Student: The target is UPF0235 protein EYO32_09865 from Rhodospirillales.

Target sequence: MVAPSNLFYIVNDKFRVIVRLTPKASQNSIVSLAHETDGSVVIKTSVTATPEAGKANTALLKLLATEWKLPKSSLSIIKGATTRRKIIEIAKDRQIVEPVLTAWIKRRANKNVYLER

Starting antibody Fv, each chain numbered sequentially: VH: DVQLQESGPSLVKPSQTLSLTCSVTGDSITRYLWSWIRKFPGNRLEYMGYVYYNGNTGYNPSLKSRISITRDTSKNQYYLDLNSVTTEDTATYYCANGAIGYWGQGTLVTVSA VL: DIVLTQSPATLSVTPGNSVSLSCRASQSIDDALHWYQQKSHESPRLLIKFTWMELSGIPSRFSGSGSGTDFTLSINSVETEDFGMYFCQQTYSESSTFGGGTKLEIK

A model of the two together, with the target as the first chain:
Amino acid sequence: MVAPSNLFYIVNDKFRVIVRLTPKASQNSIVSLAHETDGSVVIKTSVTATPEAGKANTALLKLLATEWKLPKSSLSIIKGATTRRKIIEIAKDRQIVEPVLTAWIKRRANKNVYLER
Amino acid sequence: DVQLQESGPSLVKPSQTLSLTCSVTGDSITRYLWSWIRKFPGNRLEYMGYVYYNGNTGYNPSLKSRISITRDTSKNQYYLDLNSVTTEDTATYYCANGAIGYWGQGTLVTVSA
Amino acid sequence: DIVLTQSPATLSVTPGNSVSLSCRASQSIDDALHWYQQKSHESPRLLIKFTWMELSGIPSRFSGSGSGTDFTLSINSVETEDFGMYFCQQTYSESSTFGGGTKLEIK
Repeated sequence: MVAPSNLFYIVNDKFRVIVRLTPKASQNSIVSLAHETDGSVVIKTSVTATPEAGKANTALLKLLATEWKLPKSSLSIIKGATTRRKIIEIAKDRQIVEPVLTAWIKRRANKNVYLER
Repeated sequence: DVQLQESGPSLVKPSQTLSLTCSVTGDSITRYLWSWIRKFPGNRLEYMGYVYYNGNTGYNPSLKSRISITRDTSKNQYYLDLNSVTTEDTATYYCANGAIGYWGQGTLVTVSA
Repeated sequence: DIVLTQSPATLSVTPGNSVSLSCRASQSIDDALHWYQQKSHESPRLLIKFTWMELSGIPSRFSGSGSGTDFTLSINSVETEDFGMYFCQQTYSESSTFGGGTKLEIK
């Protein structure tokens, strides 16, 4: 397991990530790593797109692809398409994805969630 | 890997204070949310309360007049104090972290005259 | 307090068959429902959190579904190691609560 607190995990040699999406927000952003009611951490995201007809989901995948510098076609929502919590699978070889996610987590964790005190 | 271990007395007299320690290794108690949960005879689980990553606490309303959860970040330990115990407080006490799904092994505390 | 009602209280199953365990909340708890397994003389183990979210190290035969007030834990092709107690927990309210449990036993 590469990611702390199960933010990223591996199934069948592919990374999966858990996100929480807020549609109809003021901007498209990866807002923070946020604490959930069970004390765990989730990637909090927002998009300006409406939730209808999969528009928010499409914007989310585009946002993540840009953030991680991965092809949008390599990202898919495999669970939670109609809920705010979603599992994203990255259909790229683990060896390509792992350094990207590790560096990304390190940058994000230092700001708000794992070092907050 | 994160590990949690309860310690404290196994026998407490009625009207006394039950005090337990949870020792945590493998991660910092300044992350996540750290809980006390007890299991009564008959397999009923009761959530007692928590200390949050920032030090804030929350308590089960039925226990709020008697419970205190504190921590010592330098020892990586958090504590349960339950005042004015009765025989109905006899239970197995667990410390737990729900975010990662790990619980301590549990410690049976018997309240008896 | 939010009451969680688990049913059935006891479920007898032959290994290899599939089962579903129910947890019903007295009010909507959104998706803040988690499932634990506790075997004899062991501490509880988290199986599923937030209704359906899988966890590293938990066999894929465990899955969760539901929303609002009605939640289900499904075990596909039960194995002998799966027998024991199953509890649901809600964390929707600040004061969390647990269900009364379902005992899964060999038929």

Tutor: Every structure and binding effect here comes from computation, with nothing measured in a laboratory.

Student: Which way does heavy-chain A99→N, in CDR-H3, shift affinity for the target?

Tutor: Downward; predicted affinity drops. The alanine lies against the target's G39 and S40, and its backbone hydrogen-bonds to that of D38. With asparagine, no reliable binding arrangement emerges. Such a close approach probably leaves little room for a larger, polar side chain. The starting design remains the baseline.

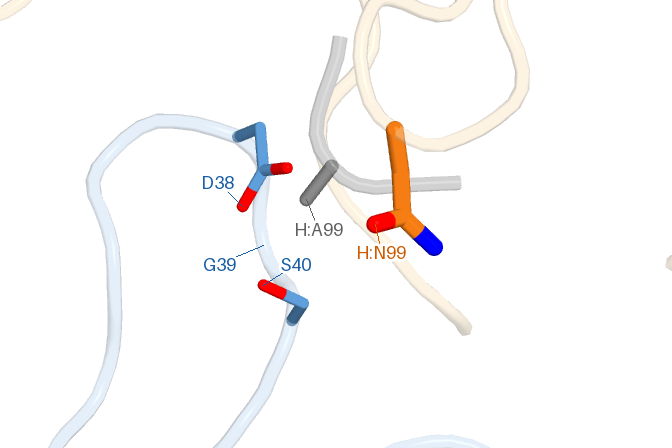
Heavy-chain A99→N beside target D38, G39 and S40, with the old side chain gray, the new one orange and target residues blue. Here and below, any dashes link polar atoms that lie close in one sampled model; the description keeps to bonds found in a majority of the models.

Student: With heavy-chain Y53→F, in CDR-H2, does the binder become less sticky?

Tutor: No, it is predicted to be about equally sticky. Both rings rest against the target's H35, so the tyrosine hydroxyl seems to add little. The baseline keeps Y53.

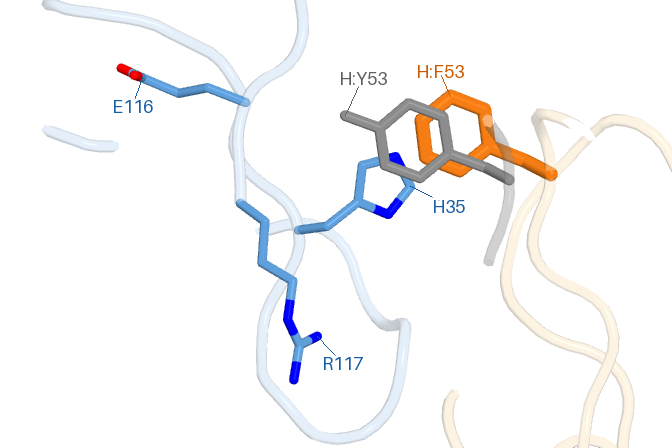
Heavy-chain Y53→F with target H35, E116 and R117.

Student: Would light-chain A32→Y, in CDR-L1, be a gain or a loss?

Tutor: A predicted gain. Alanine only grazes the target's T37. Tyrosine hydrogen-bonds to the target's R20, E36 and the backbone of R117, and also lies against R117. Its hydroxyl can both donate and accept hydrogen bonds, which suits a patch of mixed charge. The binder shifts, and heavy-chain A99 loses its contacts with target D38, G39 and S40, but the new interactions apparently outweigh that. This candidate becomes the baseline.

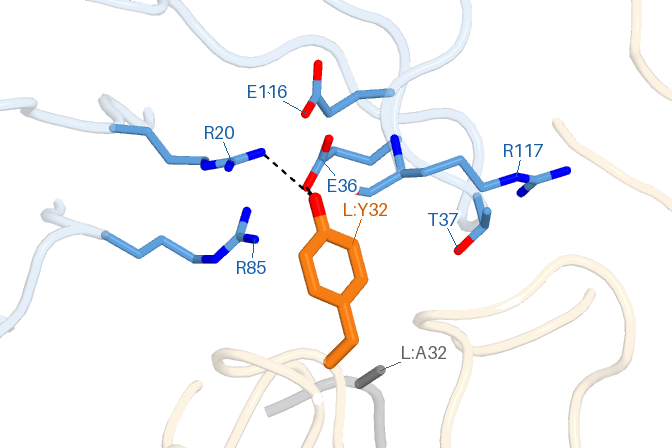
Light-chain A32→Y with target R20, E36, T37 and R117.

Student: What verdict would you give light-chain Y32→W, F50→I and Y92→G together?

Tutor: Very unfavourable; predicted binding falls sharply, and the complex has no dependable structure. Tryptophan lacks the hydroxyl that Y32 offers the target's R20 and E36. Isoleucine removes the CDR-L2 ring lying against target E36, D38 and R85. Glycine makes CDR-L3 more flexible where Y92 only brushes target R117. Any of these could contribute, and the baseline stands.

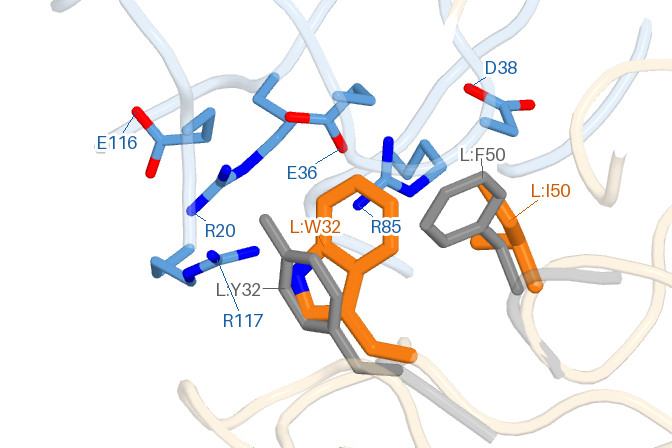
Light-chain Y32→W and F50→I, laid onto the baseline pose, near target R20, E36, D38 and R85.

Student: Could heavy-chain Y52→H, in CDR-H2, give a tighter hold?

Tutor: No, the modelled hold stays similar. Tyrosine touches the target's H35 and L115 and hydrogen-bonds to the backbone of E36. Histidine keeps only the H35 contact, which suggests that the others contribute little. The baseline retains Y52.

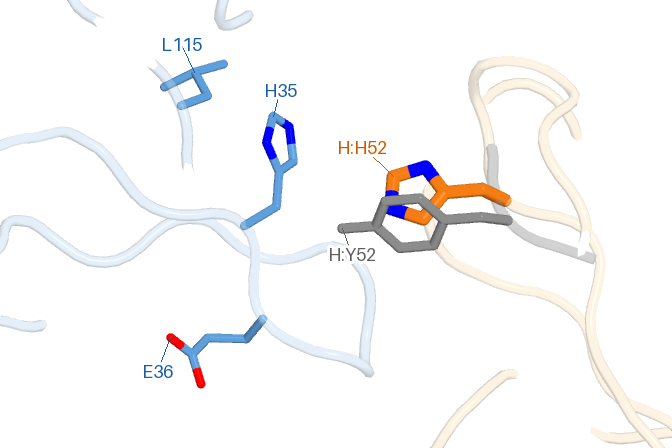
Heavy-chain Y52→H with target H35, E36 and L115.

Student: Where does affinity go with heavy-chain Y50→E plus light-chain D31→E and F50→L?

Tutor: Steeply downward in the prediction, with no trustworthy placement of the binder. Heavy-chain Y50, in CDR-H2, has no consistent target contact, though a charge there might disturb the antibody itself. Light-chain D31 forms a salt bridge with target R85, and glutamate keeps the charge but changes the reach. Leucine replaces the flat light-chain F50 ring beside that same arginine. The effects cannot be separated, and none of these replacements is kept.

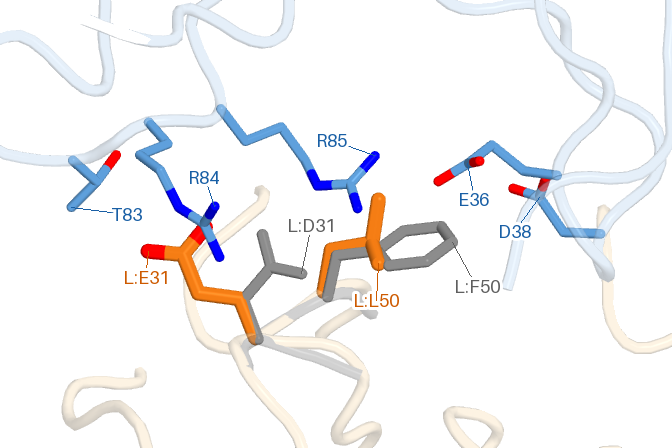
Light-chain F50→L and D31→E, laid onto the baseline pose, near target E36, D38, R84 and R85.

Student: Does light-chain W52→Q, in CDR-L2, make the binder less sticky?

Tutor: Yes, it is expected to be less sticky. Tryptophan covers the target's K79, G80, R85 and I87, while glutamine reaches only K79. A broad ring probably suits this surface, where lysine and arginine offer long hydrocarbon stretches beside an isoleucine. Contacts gained elsewhere, including the backbone bond from heavy-chain A99 to target D38, do not compensate. The baseline is unchanged.

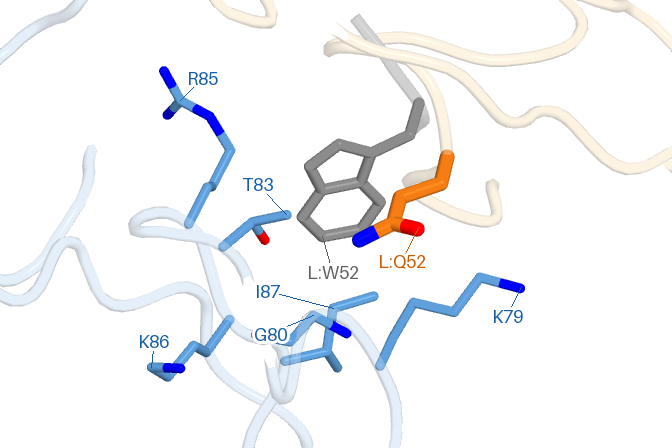
Light-chain W52→Q with target K79, G80, R85 and I87.

Student: Are light-chain D31→N, F50→R and W52→D together a gain or a loss?

Tutor: A large predicted loss, leaving no convincing bound structure. All the original residues contact the target's R85. Asparagine removes the charge that pairs with it, arginine brings a like charge close, and aspartate gives up tryptophan's broad surface. The new charges could in principle pair with target D38 and K79, but the combination seems to dismantle too much. The baseline stays.

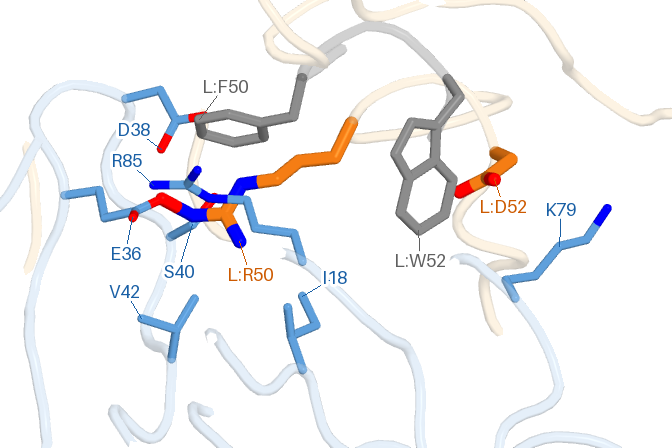
Light-chain F50→R and W52→D with target E36, D38, K79 and R85.

Student: What is your verdict on heavy-chain I100→K with light-chain W52→F and T91→W?

Tutor: Favourable; computed binding goes up. In CDR-H3, position 100 trades contact with the target's D38 for a hydrogen bond to the backbone of S5. Light-chain F52 still covers target K79 and G80 and adds a backbone hydrogen bond to K79, though it leaves R85 and I87. In CDR-L3, T91 hydrogen-bonds to target T37; W91 bonds to it through the backbone and lays its ring against T37 and D38.

Heavy-chain A99 also regains target D38 and S40, and heavy-chain Y32 meets target N6. Closer enclosure of the target's T37–G39 loop may explain the gain, but no single replacement can take the credit. All three enter the baseline.

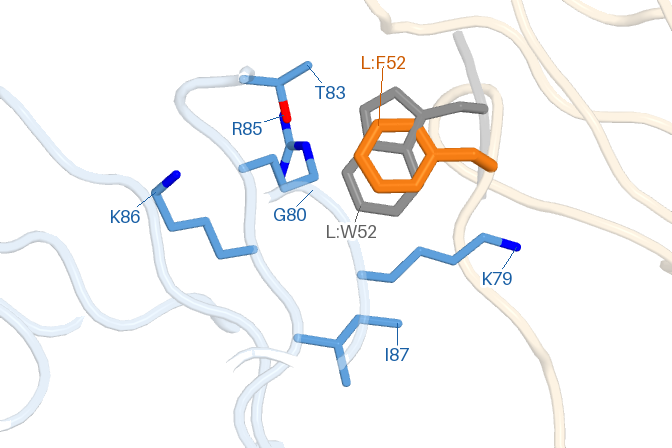
Light-chain W52→F with target K79, G80, R85 and I87.

Student: Could light-chain M53→I, in CDR-L2, tighten the hold?

Tutor: Yes, the predicted hold is tighter. Both side chains contact the target's I18, R85 and I87, so the partners alone do not explain it. Isoleucine is branched and less flexible, and may settle better on this largely hydrophobic patch of strands. Neighbouring light-chain F52 gains contact with target R85, while light-chain framework residue K49 loses its salt bridge to target D38. This is the new baseline.

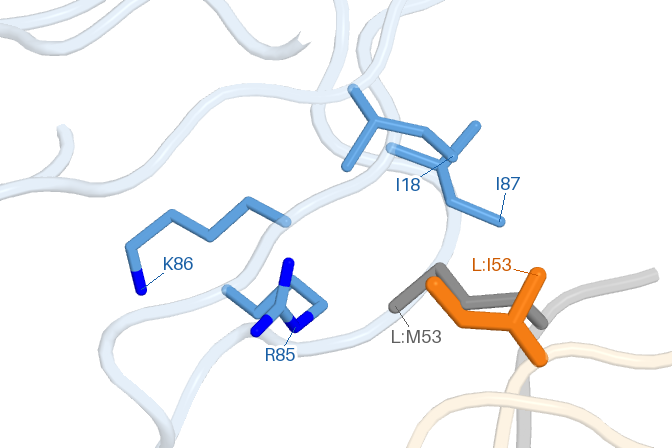
Light-chain M53→I with target I18, R85 and I87.

Student: In which direction does light-chain Y32→E move affinity?

Tutor: Far downward, by prediction. Glutamate hydrogen-bonds to the target's T37 but gives up tyrosine's contacts with R20, E36 and R117. Despite some new heavy-chain contacts, the salt bridge from light-chain D30 to target R84 disappears, as do the backbone bonds from heavy-chain A99 to target D38 and light-chain F52 to target K79. Losing the tyrosine seems to unsettle the wider interface, so Y32 stays.

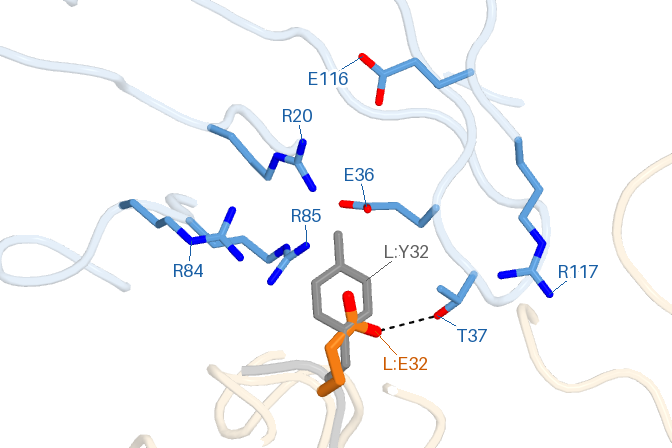
Light-chain Y32→E with target R20, E36, T37 and R117.

Student: And with light-chain Y32→D, is the binder less sticky?

Tutor: Yes, it is modelled as much less sticky. Aspartate forms a salt bridge with the target's R117, and light-chain K49 pairs with target D38 again. But the bonds to target R20 and E36 are gone, along with the backbone bonds from light-chain F52 and W91 to target K79 and T37. A charge pair apparently cannot substitute for tyrosine's reach and ring. The baseline holds.

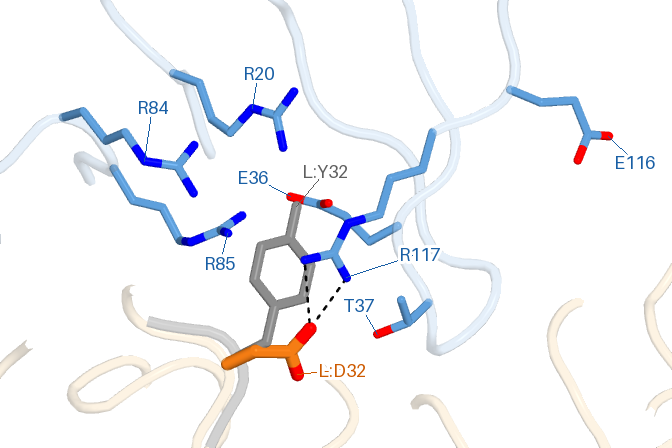
Light-chain Y32→D with target R20, E36, T37 and R117.

Student: Would heavy-chain Y52→V with light-chain Y32→W and F50→L be a gain or a loss?

Tutor: A heavy predicted loss, with no credible docking arrangement. Valine removes a ring from beside the target's H35, while the light-chain replacements alter both residues that lie against target E36. Each of those light-chain replacements has appeared in another poorly scoring combination, which casts suspicion on them without isolating either. Nothing is carried forward.

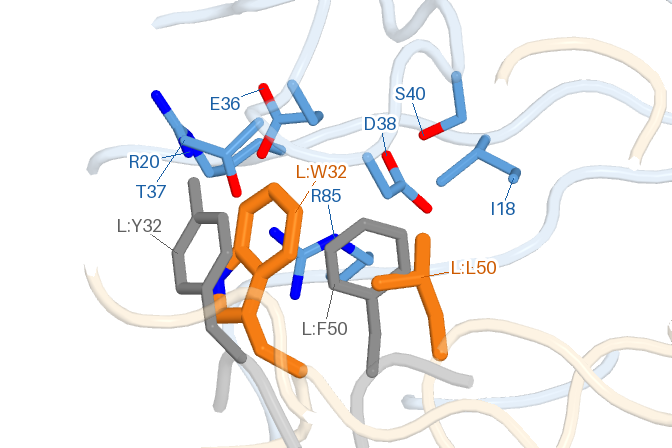
Light-chain Y32→W and F50→L with target R20, E36, D38 and R85.

Student: How would you judge light-chain W91→Y?

Tutor: Unfavourable; expected binding goes down. Tyrosine keeps the backbone bond to the target's T37 and still touches T37 and D38. The visible changes are elsewhere: light-chain Y32 loses its hydrogen bond and packing with target E36, while light-chain K49 regains target D38. The larger tryptophan may help seat the target loop so that E36 meets that tyrosine. W91 remains in the baseline.

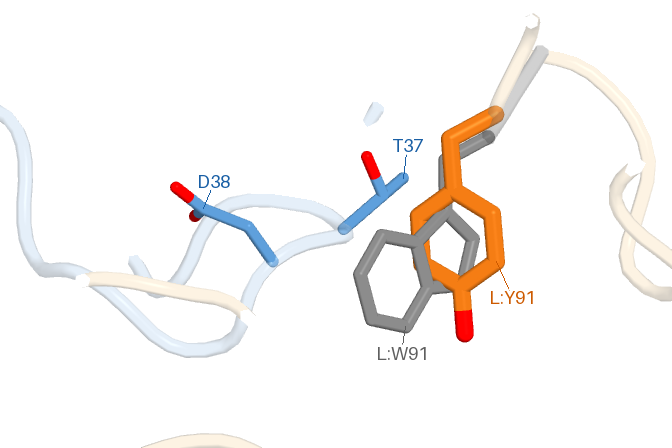
Light-chain W91→Y with target T37 and D38.

Student: Could light-chain D31→R, F52→Y and S93→K give a tighter hold?

Tutor: No, a far looser hold is predicted, and the binder's position becomes uncertain. Arginine puts a positive charge where D31 pairs with the target's R85. Lysine adds another in CDR-L3, where S93 skims target T37 and R117. Tyrosine adds a hydroxyl to the ring lying on target K79, G80, T83 and R85. Repulsion is plausible, though no replacement is tested alone. The baseline is retained.

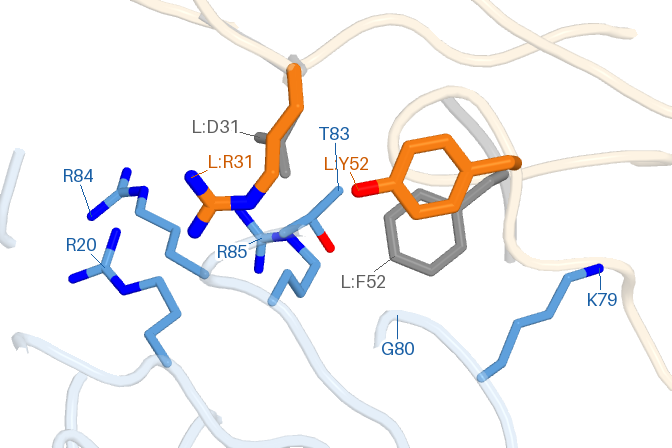
Light-chain F52→Y and D31→R, laid onto the baseline pose, near target K79, G80, R84 and R85.

Student: Which way does light-chain Y92→F shift affinity?

Tutor: Neither way; predicted affinity is about unchanged. Tyrosine lies against the target's R117 and makes a backbone hydrogen bond to it, whereas phenylalanine only brushes T37 and R117. That contact with the target's last residue seems dispensable. The baseline keeps Y92.

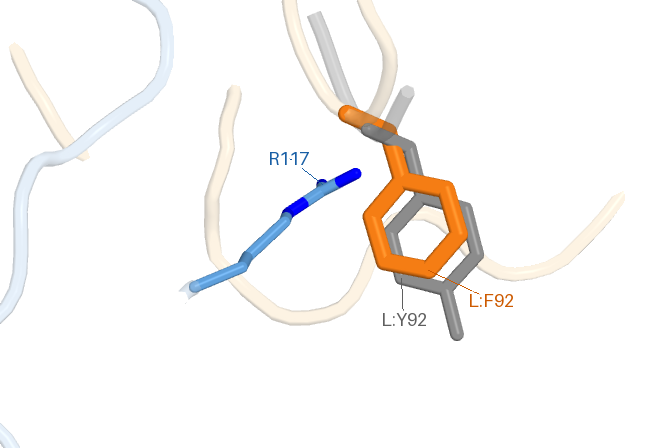
Light-chain Y92→F with target R117.

Student: With heavy-chain R31→S, in CDR-H1, does the binder lose stickiness?

Tutor: No, its computed stickiness is much the same. Arginine makes only glancing contact with the target's S5 and N6, and serine makes none consistently, so there is probably little to lose. The baseline keeps R31.

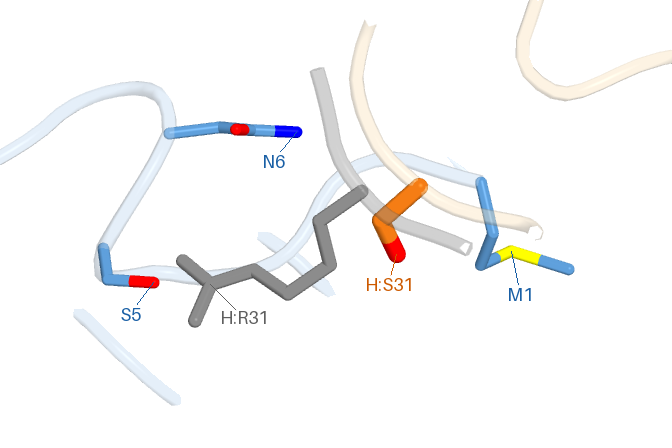
Heavy-chain R31→S with target M1, S5 and N6.

Student: Is light-chain Y32→A a gain or a loss?

Tutor: A large predicted loss. Alanine has no lasting target contact, so the interactions with R20, E36 and R117 vanish, and a restored salt bridge from light-chain K49 to target D38 does not make up for them. Since a neutral residue suffers as the acidic ones do, the missing tyrosine is the likely common cause. The baseline stays.

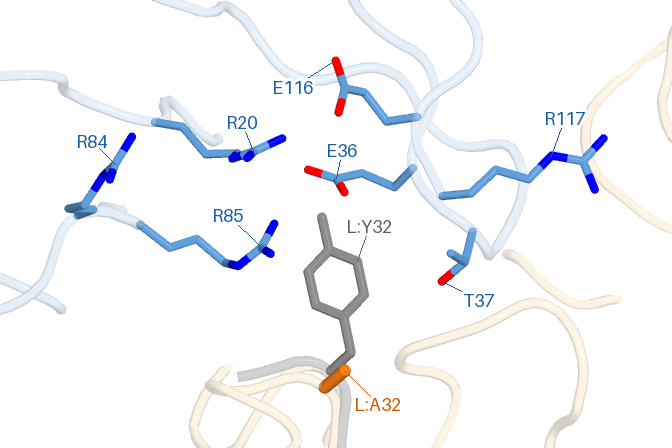
Light-chain Y32→A with target R20, E36, T37 and R117.

Student: Which design comes out best overall?

Tutor: The one carrying heavy-chain I100→K and light-chain A32→Y, W52→F, M53→I and T91→W. It is predicted to bind far better than the start, with a confidently modelled interface.

Final sequence: VH: DVQLQESGPSLVKPSQTLSLTCSVTGDSITRYLWSWIRKFPGNRLEYMGYVYYNGNTGYNPSLKSRISITRDTSKNQYYLDLNSVTTEDTATYYCANGAKGYWGQGTLVTVSA VL: DIVLTQSPATLSVTPGNSVSLSCRASQSIDDYLHWYQQKSHESPRLLIKFTFIELSGIPSRFSGSGSGTDFTLSINSVETEDFGMYFCQQWYSESSTFGGGTKLEIK

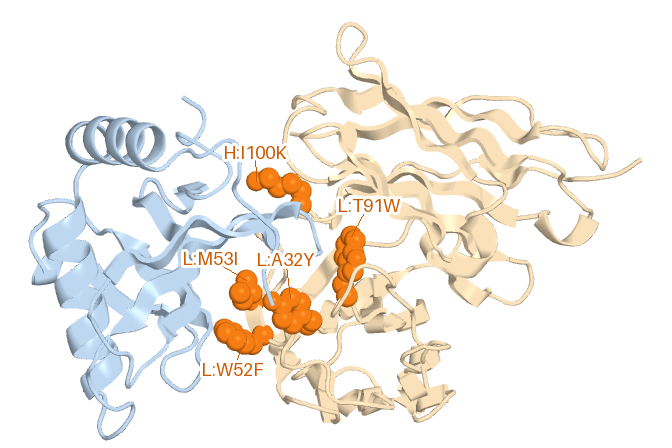
The whole final complex, with the target pale blue, the binder pale orange and side chains that differ from the start as orange spheres.

Student: What does this target want from a binder?

Tutor: The predictions favor an interface carried mainly by the light chain. The strongest case is for tyrosine at light-chain 32, linking the target's R20, E36 and R117. Around the target's T37–S40 stretch, they favor tryptophan at light-chain 91 and, on the evidence of the starting design, a small residue at heavy-chain 99. On the target surface formed by I18, K79, R85 and I87, they favor a ring at light-chain 52 and isoleucine at light-chain 53.

They also support keeping light-chain D30 and D31 opposite target R84 and R85, and light-chain F50 against target E36, D38 and R85. That is less certain, since D30 is never replaced and the others change only in combinations. Heavy-chain 31, 52 and 53 and light-chain 92 tolerate the single replacements tried, while heavy-chain K100's own contribution is unresolved.

The predictions argue against small or acidic residues at light-chain 32, glutamine at light-chain 52, tyrosine at light-chain 91 and, more tentatively, positive charge facing the target's R85. Here, an extra salt bridge does not appear to repay the loss of a well-placed ring.